# Fitting a helical minibinder to a MarR family regulator

This site on a MarR family DNA-binding transcriptional regulator from Brevundimonas posed a problem of mixed chemistry. Positively charged side chains lay beside exposed hydrophobic ones and small polar groups, and a 74-residue minibinder had to accommodate them all. Every structure and binding outcome described here was computed, not measured.

Target sequence: MAYDATTGAAPRRSRRRNALLEALELFRAADPNVRLSTVLAFLYLCENEGFCISELAAASGMTLATASRASRSLIAPGAPGALAPALGLAELRPLGKVRALHLSPAGRDLRDRLDATIVQATTII

Starting binder: SRRERILEELERAAEELAEALFNDPDLRKEAEEEAKDFAYSIMHRNGVEDEEEEKELYDFFMEKVEEKLKELRQ

Structure prediction before any mutation:
């Protein structure tokens, strides 16, 4: 049984699952219908600012078309390259003949909230 | 060979782009920029530096995009 009736606190393993739920709720708050590919694209971007869509595709295993749609869904509404839902979590910047992905200020805020969720789940005391 | 691998990647990417453009009116508004991102990101990752080779590969890529679009419209 995962529940510890004596303390009322979830076991350590349940706290990790709750952190995953909390992280997913952060994405759902940004877009109730967010695609998993968009979530993954954002998370890969958090670790790889400056990469282009072929590098996203290579790192994630997405097709190039999926990587393109997912990354463009992260761009702010009205910005060059944006596709609906256009979450405003990323920006496209020129890099020679390609465009590179970077976190926006809102994207950095979401990254920081996700990191806080992970720290809380792994802190024993 | 390096050239054969790059041509294979470009052809697959061209087919993917054609299908995406065929199915998505919003993406069509960005078709030129999207085509450049697809083709030049593949060339970049594969170390293509020669300007003349880039043009040849881009022309090949666009030819394959157009071929696939014609196929999809039938």
């Amino acid at each position: 049984m995962a529940y510890d009736a004596t303390t009322g606190a979830a076991p350590r393993r349940s706290r990790r699952r709750n952190a995953l739920l909390e992280a997913l709720e952060l994405f759902r708050a940004a877009d109730p219908n967010v695609r998993l590919s968009t979530v993954l694209a954002f998370l890969y971007l958090c670790e790889n600012e400056g990469f282009c869509i072929s590098e996203l595709a290579a790192a994630s295993g997405m097709t190039l078309a999926t990587a393109s749609r997912a990354s463009r869904s992260l761009i702010a509404p009205g910005a060059p390259g944006a596709l609906a839902p256009a979450l405003g979590l990323a920006e496209l910047r020129p890099l020679g003949k390609v465009r590179a992905l970077h976190l926006s200020p809102a994207g950095r805020d979401l990254r920081d909230r996700l990191d806080a969720t992970i720290v809380q789940a792994t802190t024993i005391i | 060979s390096r050239r054969e691998r790059i041509l294979e990647e470009l052809e697959r990417a061209a087919e993917e782009l054609a299908e995406a453009l065929f199915n998505d009116p919003d993406l069509r508004k960005e078709a030129e920029e999207e085509a450049k991102d697809f083709a030049y990101s593949i060339m970049h990752r594969n170390g293509v530096e020669d300007e003349e080779e880039e043009k040849e590969l881009y022309d090949f890529f666009m030819e394959k995009v157009e071929e696939k679009l014609k196929e999809l419209r039938q």

The binder made most of its contacts through helix 2. Each design was compared with the parent sequence, meaning the best one so far. Residues belong to the binder unless assigned to the target.

## The helix 1 and helix 2 faces

The first design combined Glu33 to Phe, Glu34 to Asp and Phe38 to Met, which weakened the predicted interaction. Phe33 reached target Pro80 and Arg99, but the shorter Asp34 lost the hydrogen bond to target Ser68 and the salt bridge to target Arg72. Of the target patch under Phe38 (Ile53, Leu64, Ala65 and Ser68), Met38 kept only Leu64. These losses along helix 2 probably outweighed the gain.

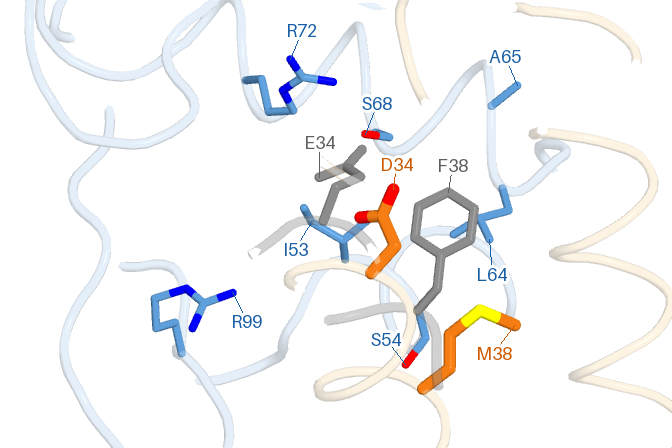
Phe38 to Met and Glu34 to Asp near target Leu64, Ser68 and Arg72, with old side chains gray, new ones orange and target residues blue. Throughout, dashed lines are the polar contacts of just the one model drawn; the text follows the consensus of the predictions, so the two can differ.

Owing to Ala13 to Phe, the modelled complex weakened. The helix 1 alanine had only grazed target Leu64, and the variant could not be placed reliably, so the cause remained unclear.

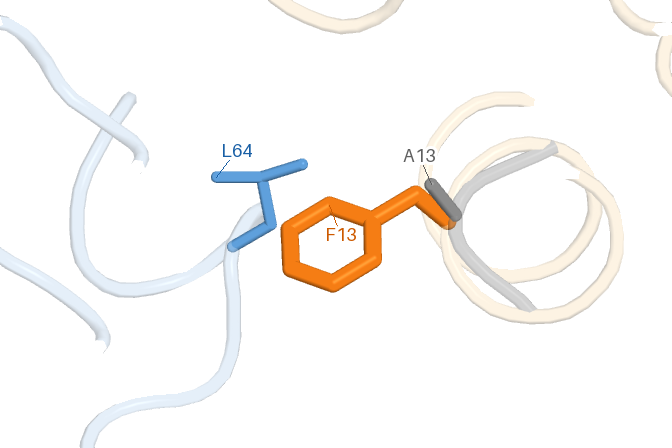
Ala13 to Phe beside target Leu64, overlaid on the parent's pose.

Introducing Asp24 to His, Tyr40 to Pro and Glu54 to Asp greatly decreased predicted affinity. In the parent sequence, loop residue Asp24 paired with target Arg69, while Tyr40 and helix 3's Glu54 held target Lys97. No dependable complex emerged. Proline may have disrupted helix 2, although its effect was not isolated.

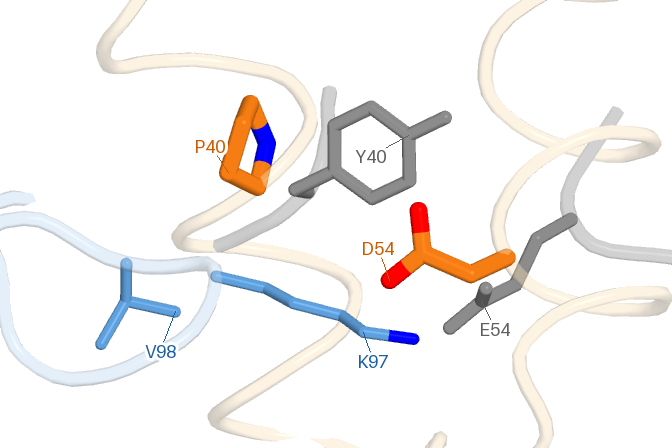
Tyr40 to Pro and Glu54 to Asp near target Lys97 and Val98.

Relative to the parent sequence, Glu16 to Arg, Glu30 to Asp and Ile42 to Leu made a poorer predicted binder, with an uncertain placement. Glu16 had hydrogen-bonded to the backbone of target Leu64 and Ala65, Glu30 had paired with target Arg72, and Ile42 had rested on target Leu64. A carboxylate suits the exposed backbone NH groups at a helix's start, making arginine a plausible mismatch at position 16.

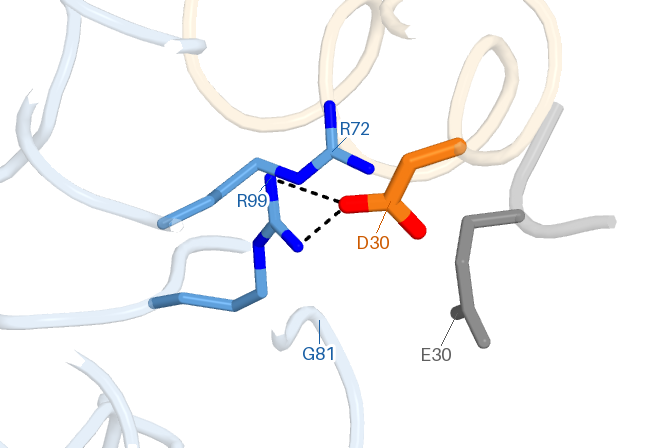
Glu30 to Asp near target Arg72, Gly81 and Arg99.

The binder bearing Ala13 to Tyr was predicted to stick less well than its parent. The ring met target Leu64, and Asp37 gained contacts with target Arg99, but Glu16's hydrogen bond and Phe38's packing with target Ala65 disappeared. Bulk here may have displaced neighbouring contacts, which would also fit the phenylalanine result.

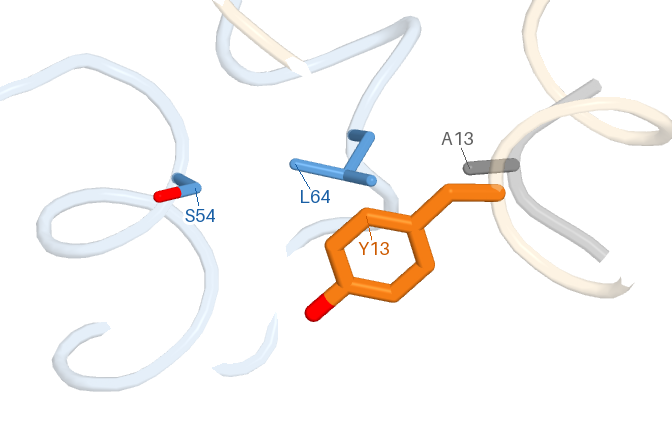
Ala13 to Tyr near target Ser54 and Leu64.

## The polar rim and Ser41

Together, Asp24 to Leu, Glu33 to Met and Arg45 to His weakened the computed interaction. Met33 lay against target Pro80, Gly81 and Arg99, and His45 hydrogen-bonded to target Glu55. These additions apparently did not repay the loss of Asp24's salt bridge to target Arg69 and Phe38's contact with target Ile53.

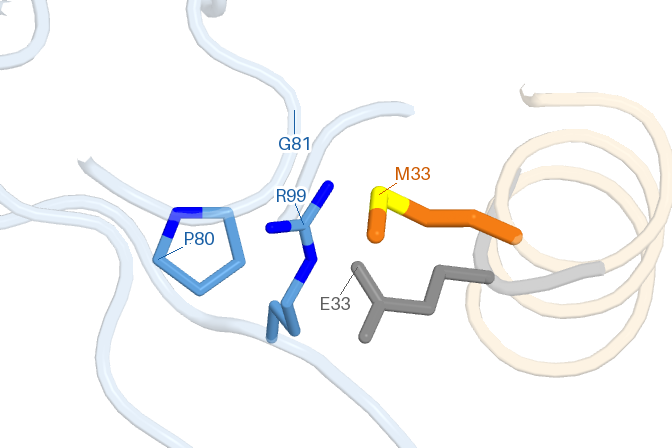
Glu33 to Met near target Pro80, Gly81 and Arg99.

With Glu16 to Gln, Ser41 to Lys and Glu54 to Asp, the modelled complex weakened sharply and had no trustworthy arrangement. Ser41 had sat against target Cys52 and Ser54, where lysine may not have fitted. Neutralizing Glu16 or shortening the partner of target Lys97 could also have contributed.

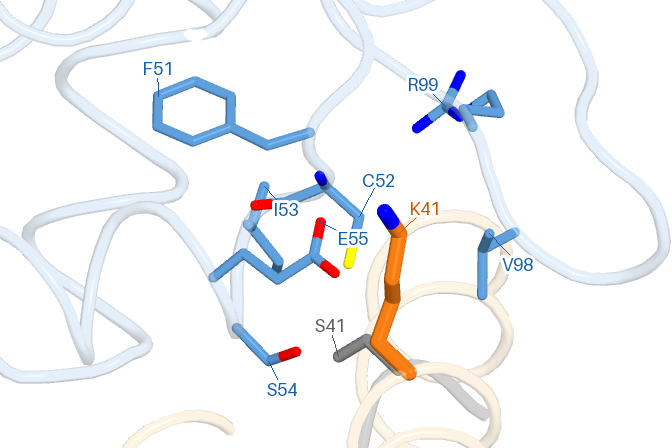
Ser41 to Lys near target Cys52 and Ser54, overlaid on the parent's pose.

Introducing Glu30 to Asp, Arg45 to His and Glu54 to Arg left predicted affinity about unchanged. Asp30 paired with target Arg99 as well as Arg72, and Leu27 picked up target Arg72 and Leu83. However, the salt bridges to target Lys97 and Arg69 vanished, and His45 found no lasting partner. Gains and losses seemingly cancelled, and the swaps were not kept.

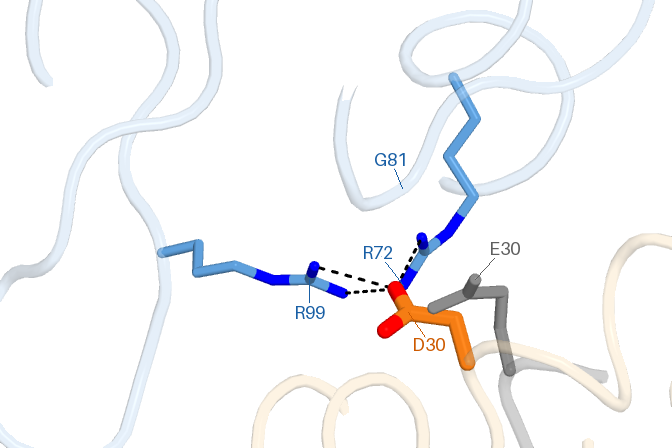
Glu30 to Asp with target Arg72 and Arg99.

Compared with the parent sequence, Asp26 to Ser, Ser41 to Leu and His44 to Asp gave a far poorer predicted binder that could not be confidently positioned. Asp26 and His44 had only brushed target Leu83 and Glu55, respectively. Crowding at position 41 was again plausible, as was repulsion between Asp44 and target Glu55.

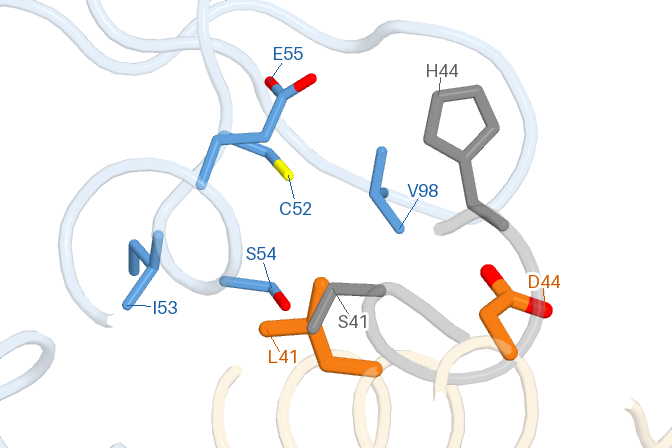
Ser41 to Leu and His44 to Asp near target Cys52, Ser54 and Glu55.

## The middle of helix 2

The binder bearing Asp37 to Met was predicted to stick better than its parent. It traded a salt bridge with target Arg99 for packing against target Ile53 and Leu92, suggesting that a flexible nonpolar chain suited this spot better than a charge. This design became the parent sequence.

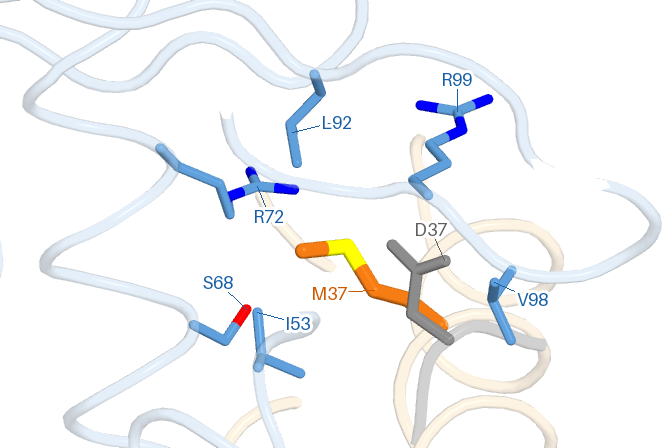
Asp37 to Met near target Ile53, Leu92 and Arg99.

The effect of Glu33 to Asp was to strengthen the predicted interaction. Glu33 had lacked a stable partner, whereas Asp33 bridged target Arg72 and Arg99, presumably because the shorter chain positioned its charge better. Met37 also shifted from target Leu92 toward those arginines. Asp33 was carried forward with Met37.

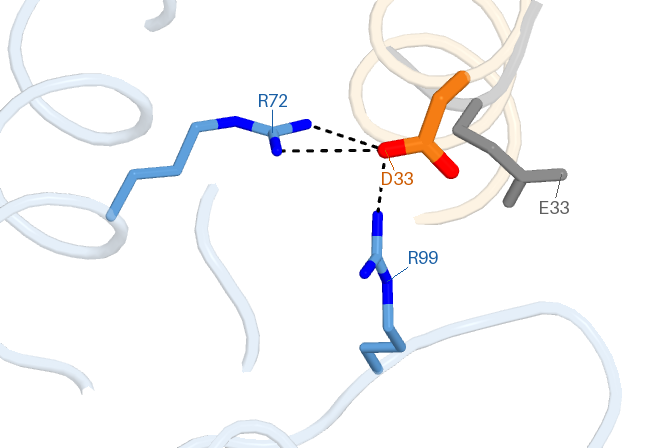
Glu33 to Asp near target Arg72 and Arg99.

Owing to Phe38 to Met, the modelled complex weakened greatly. Methionine retained target Leu64 and Ala65 but missed Ile53, and Ser41 no longer nestled against target Cys52 and Ser54. The rigid ring may have helped seat this stretch of helix.

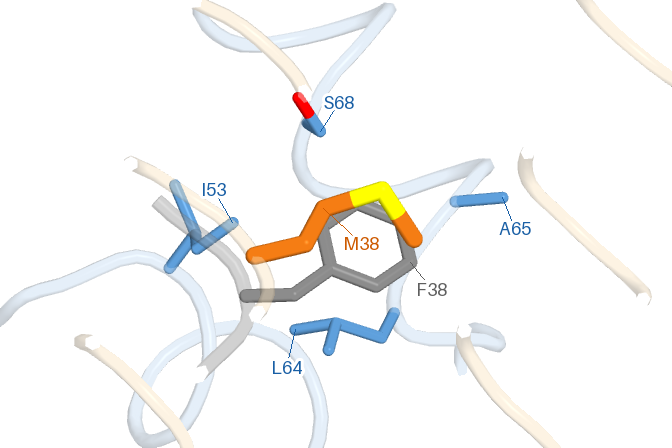
Phe38 to Met near target Ile53, Leu64 and Ala65.

## The ends of helix 2 and the target's Leu64 patch

Introducing His44 to Phe sharply decreased predicted affinity. Both rings leaned on target Val98, so the contacts did not explain the drop.

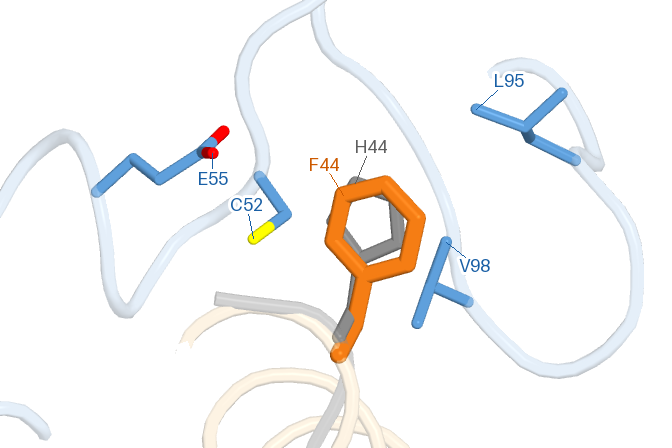
His44 to Phe near target Glu55, Leu95 and Val98.

Relative to the parent sequence, Glu16 to Arg, Asp24 to Asn and Phe38 to Trp made a much poorer predicted binder, without a credible bound structure. The swaps removed the acids facing the target's Leu64–Ala65 backbone and Arg69 while enlarging a central ring. Any of them could have been responsible.

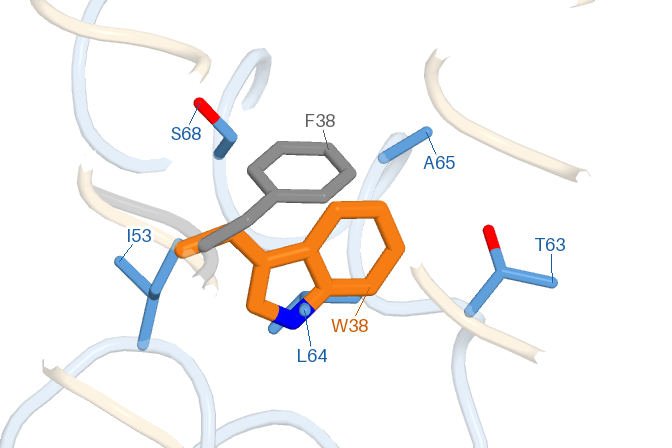
Phe38 to Trp near target Ile53, Leu64 and Ala65, overlaid on the parent's pose.

The binder bearing Glu30 to Val, His44 to Tyr and Arg45 to Val was predicted to stick far better than its parent. Glu30 had by then no consistent contact, whereas Val30 settled against target Arg72, Gly81 and Leu83. Tyr44 reached target Leu95 as well as Val98, and Val45 kept target Ser54 and Glu55 while releasing Ala58. Glu16 also gained a hydrogen bond to target Thr63, although Ser41 lost some contact with target Ser54.

Better packing at both ends of the helix probably helped, but no swap could be credited alone, and Phe44 had shown that a larger ring was not sufficient. All three swaps entered the parent sequence.

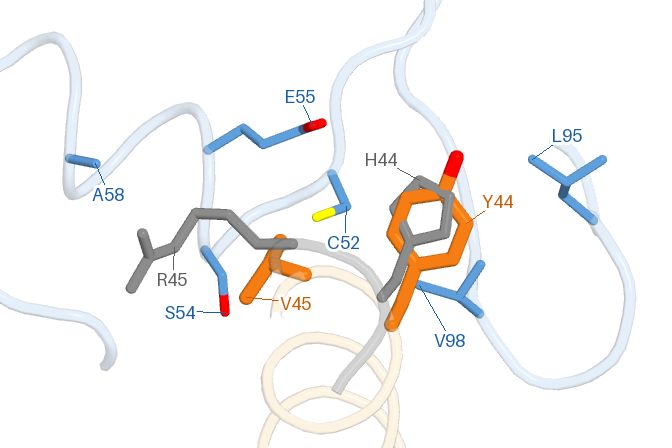
His44 to Tyr and Arg45 to Val near target Ser54, Glu55, Leu95 and Val98.

## The acids facing the target helix

Combining Glu16 to Ala, Val30 to Met and Met37 to Gln weakened the computed interaction. Met30 kept valine's partners, but Ala16 lost all of glutamate's hydrogen bonds, and Gln37 held target Ile53 without Leu92 or Arg99. Positions 16 and 37 were therefore the likelier causes.

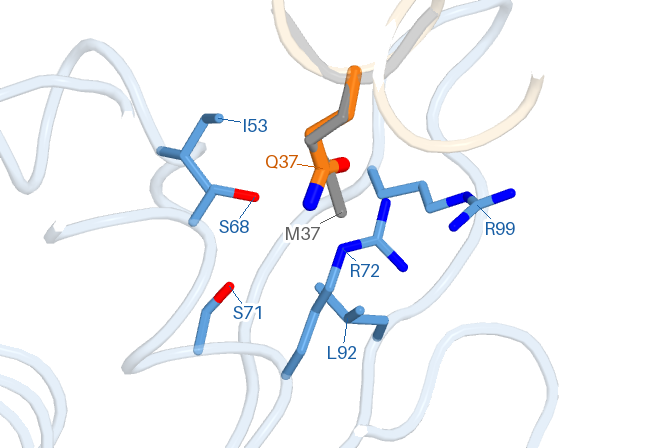
Met37 to Gln near target Ile53, Leu92 and Arg99.

With Glu16 to Arg, Asp26 to Glu and Val45 to Ala, the modelled complex weakened severely. Its geometry was unresolved, as in every design containing Arg16, although that swap was never tested alone. Asp26 had been peripheral, while alanine offered less surface than valine for target Ser54 and Glu55.

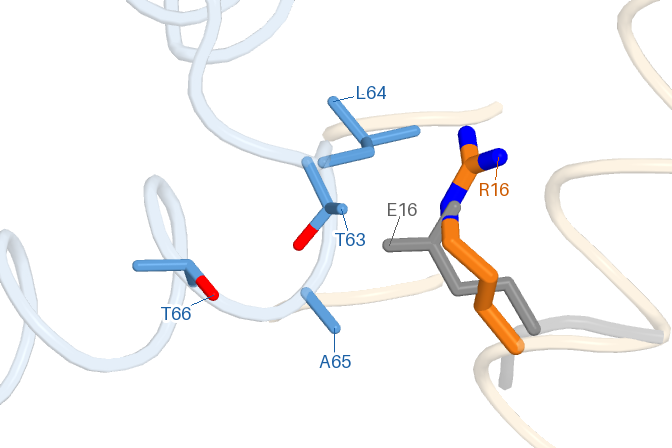
Glu16 to Arg near target Thr63, Leu64 and Ala65, overlaid on the parent's pose.

Introducing Glu34 to Gln greatly decreased predicted affinity. Glutamine hydrogen-bonded to target Ser68 and Arg72 but could not keep the salt bridge to the latter. Val30 also lost target Arg72, and Met37 lost target Arg99. Because the side chain's size hardly changed, the result pointed to its charge.

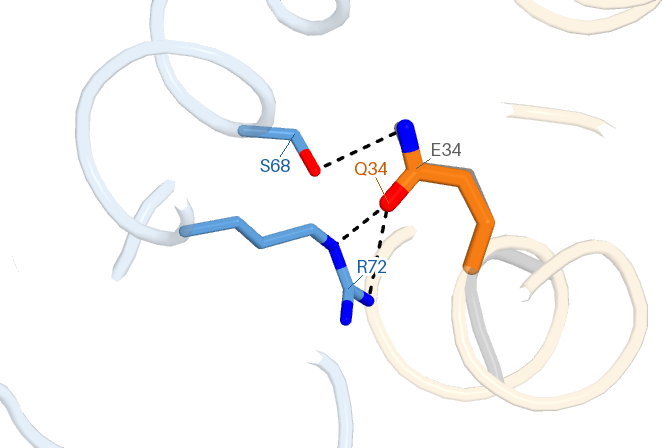
Glu34 to Gln near target Ser68 and Arg72.

## The whole interface

The best design carried Glu30 to Val, Glu33 to Asp, Asp37 to Met, His44 to Tyr and Arg45 to Val. It was predicted to bind far better than the start, with a confidently modelled interface.

Final binder: SRRERILEELERAAEELAEALFNDPDLRKVAEDEAKMFAYSIMYVNGVEDEEEEKELYDFFMEKVEEKLKELRQ

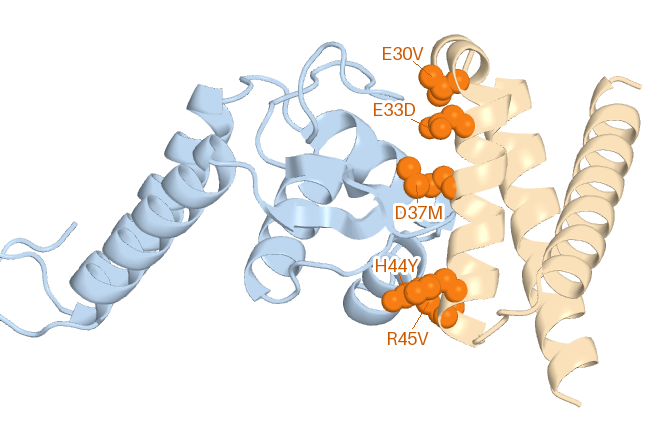
The final complex, with the target pale blue, the binder pale orange and side chains differing from the start as orange spheres.

The predictions favored precisely placed acids: Glu16 at the target's Leu64–Ala65 backbone, Asp33 between target Arg72 and Arg99, and Glu34 at target Ser68 and Arg72. Beside these they favored nonpolar packing, with Met37 against target Ile53 and Leu92, and Phe38 and Ile42 against target Leu64. Val30, Tyr44 and Val45 were favored as a set, while small Ser41 stayed beside target Cys52, and Tyr40 and Glu54 held target Lys97.

The clearest predicted liabilities were large rings at position 13, a neutral amide at 34, methionine at 38 and phenylalanine at 44. Arginine at 16, proline at 40 and bulk at 41 also looked worth avoiding, though that evidence came only from combined swaps.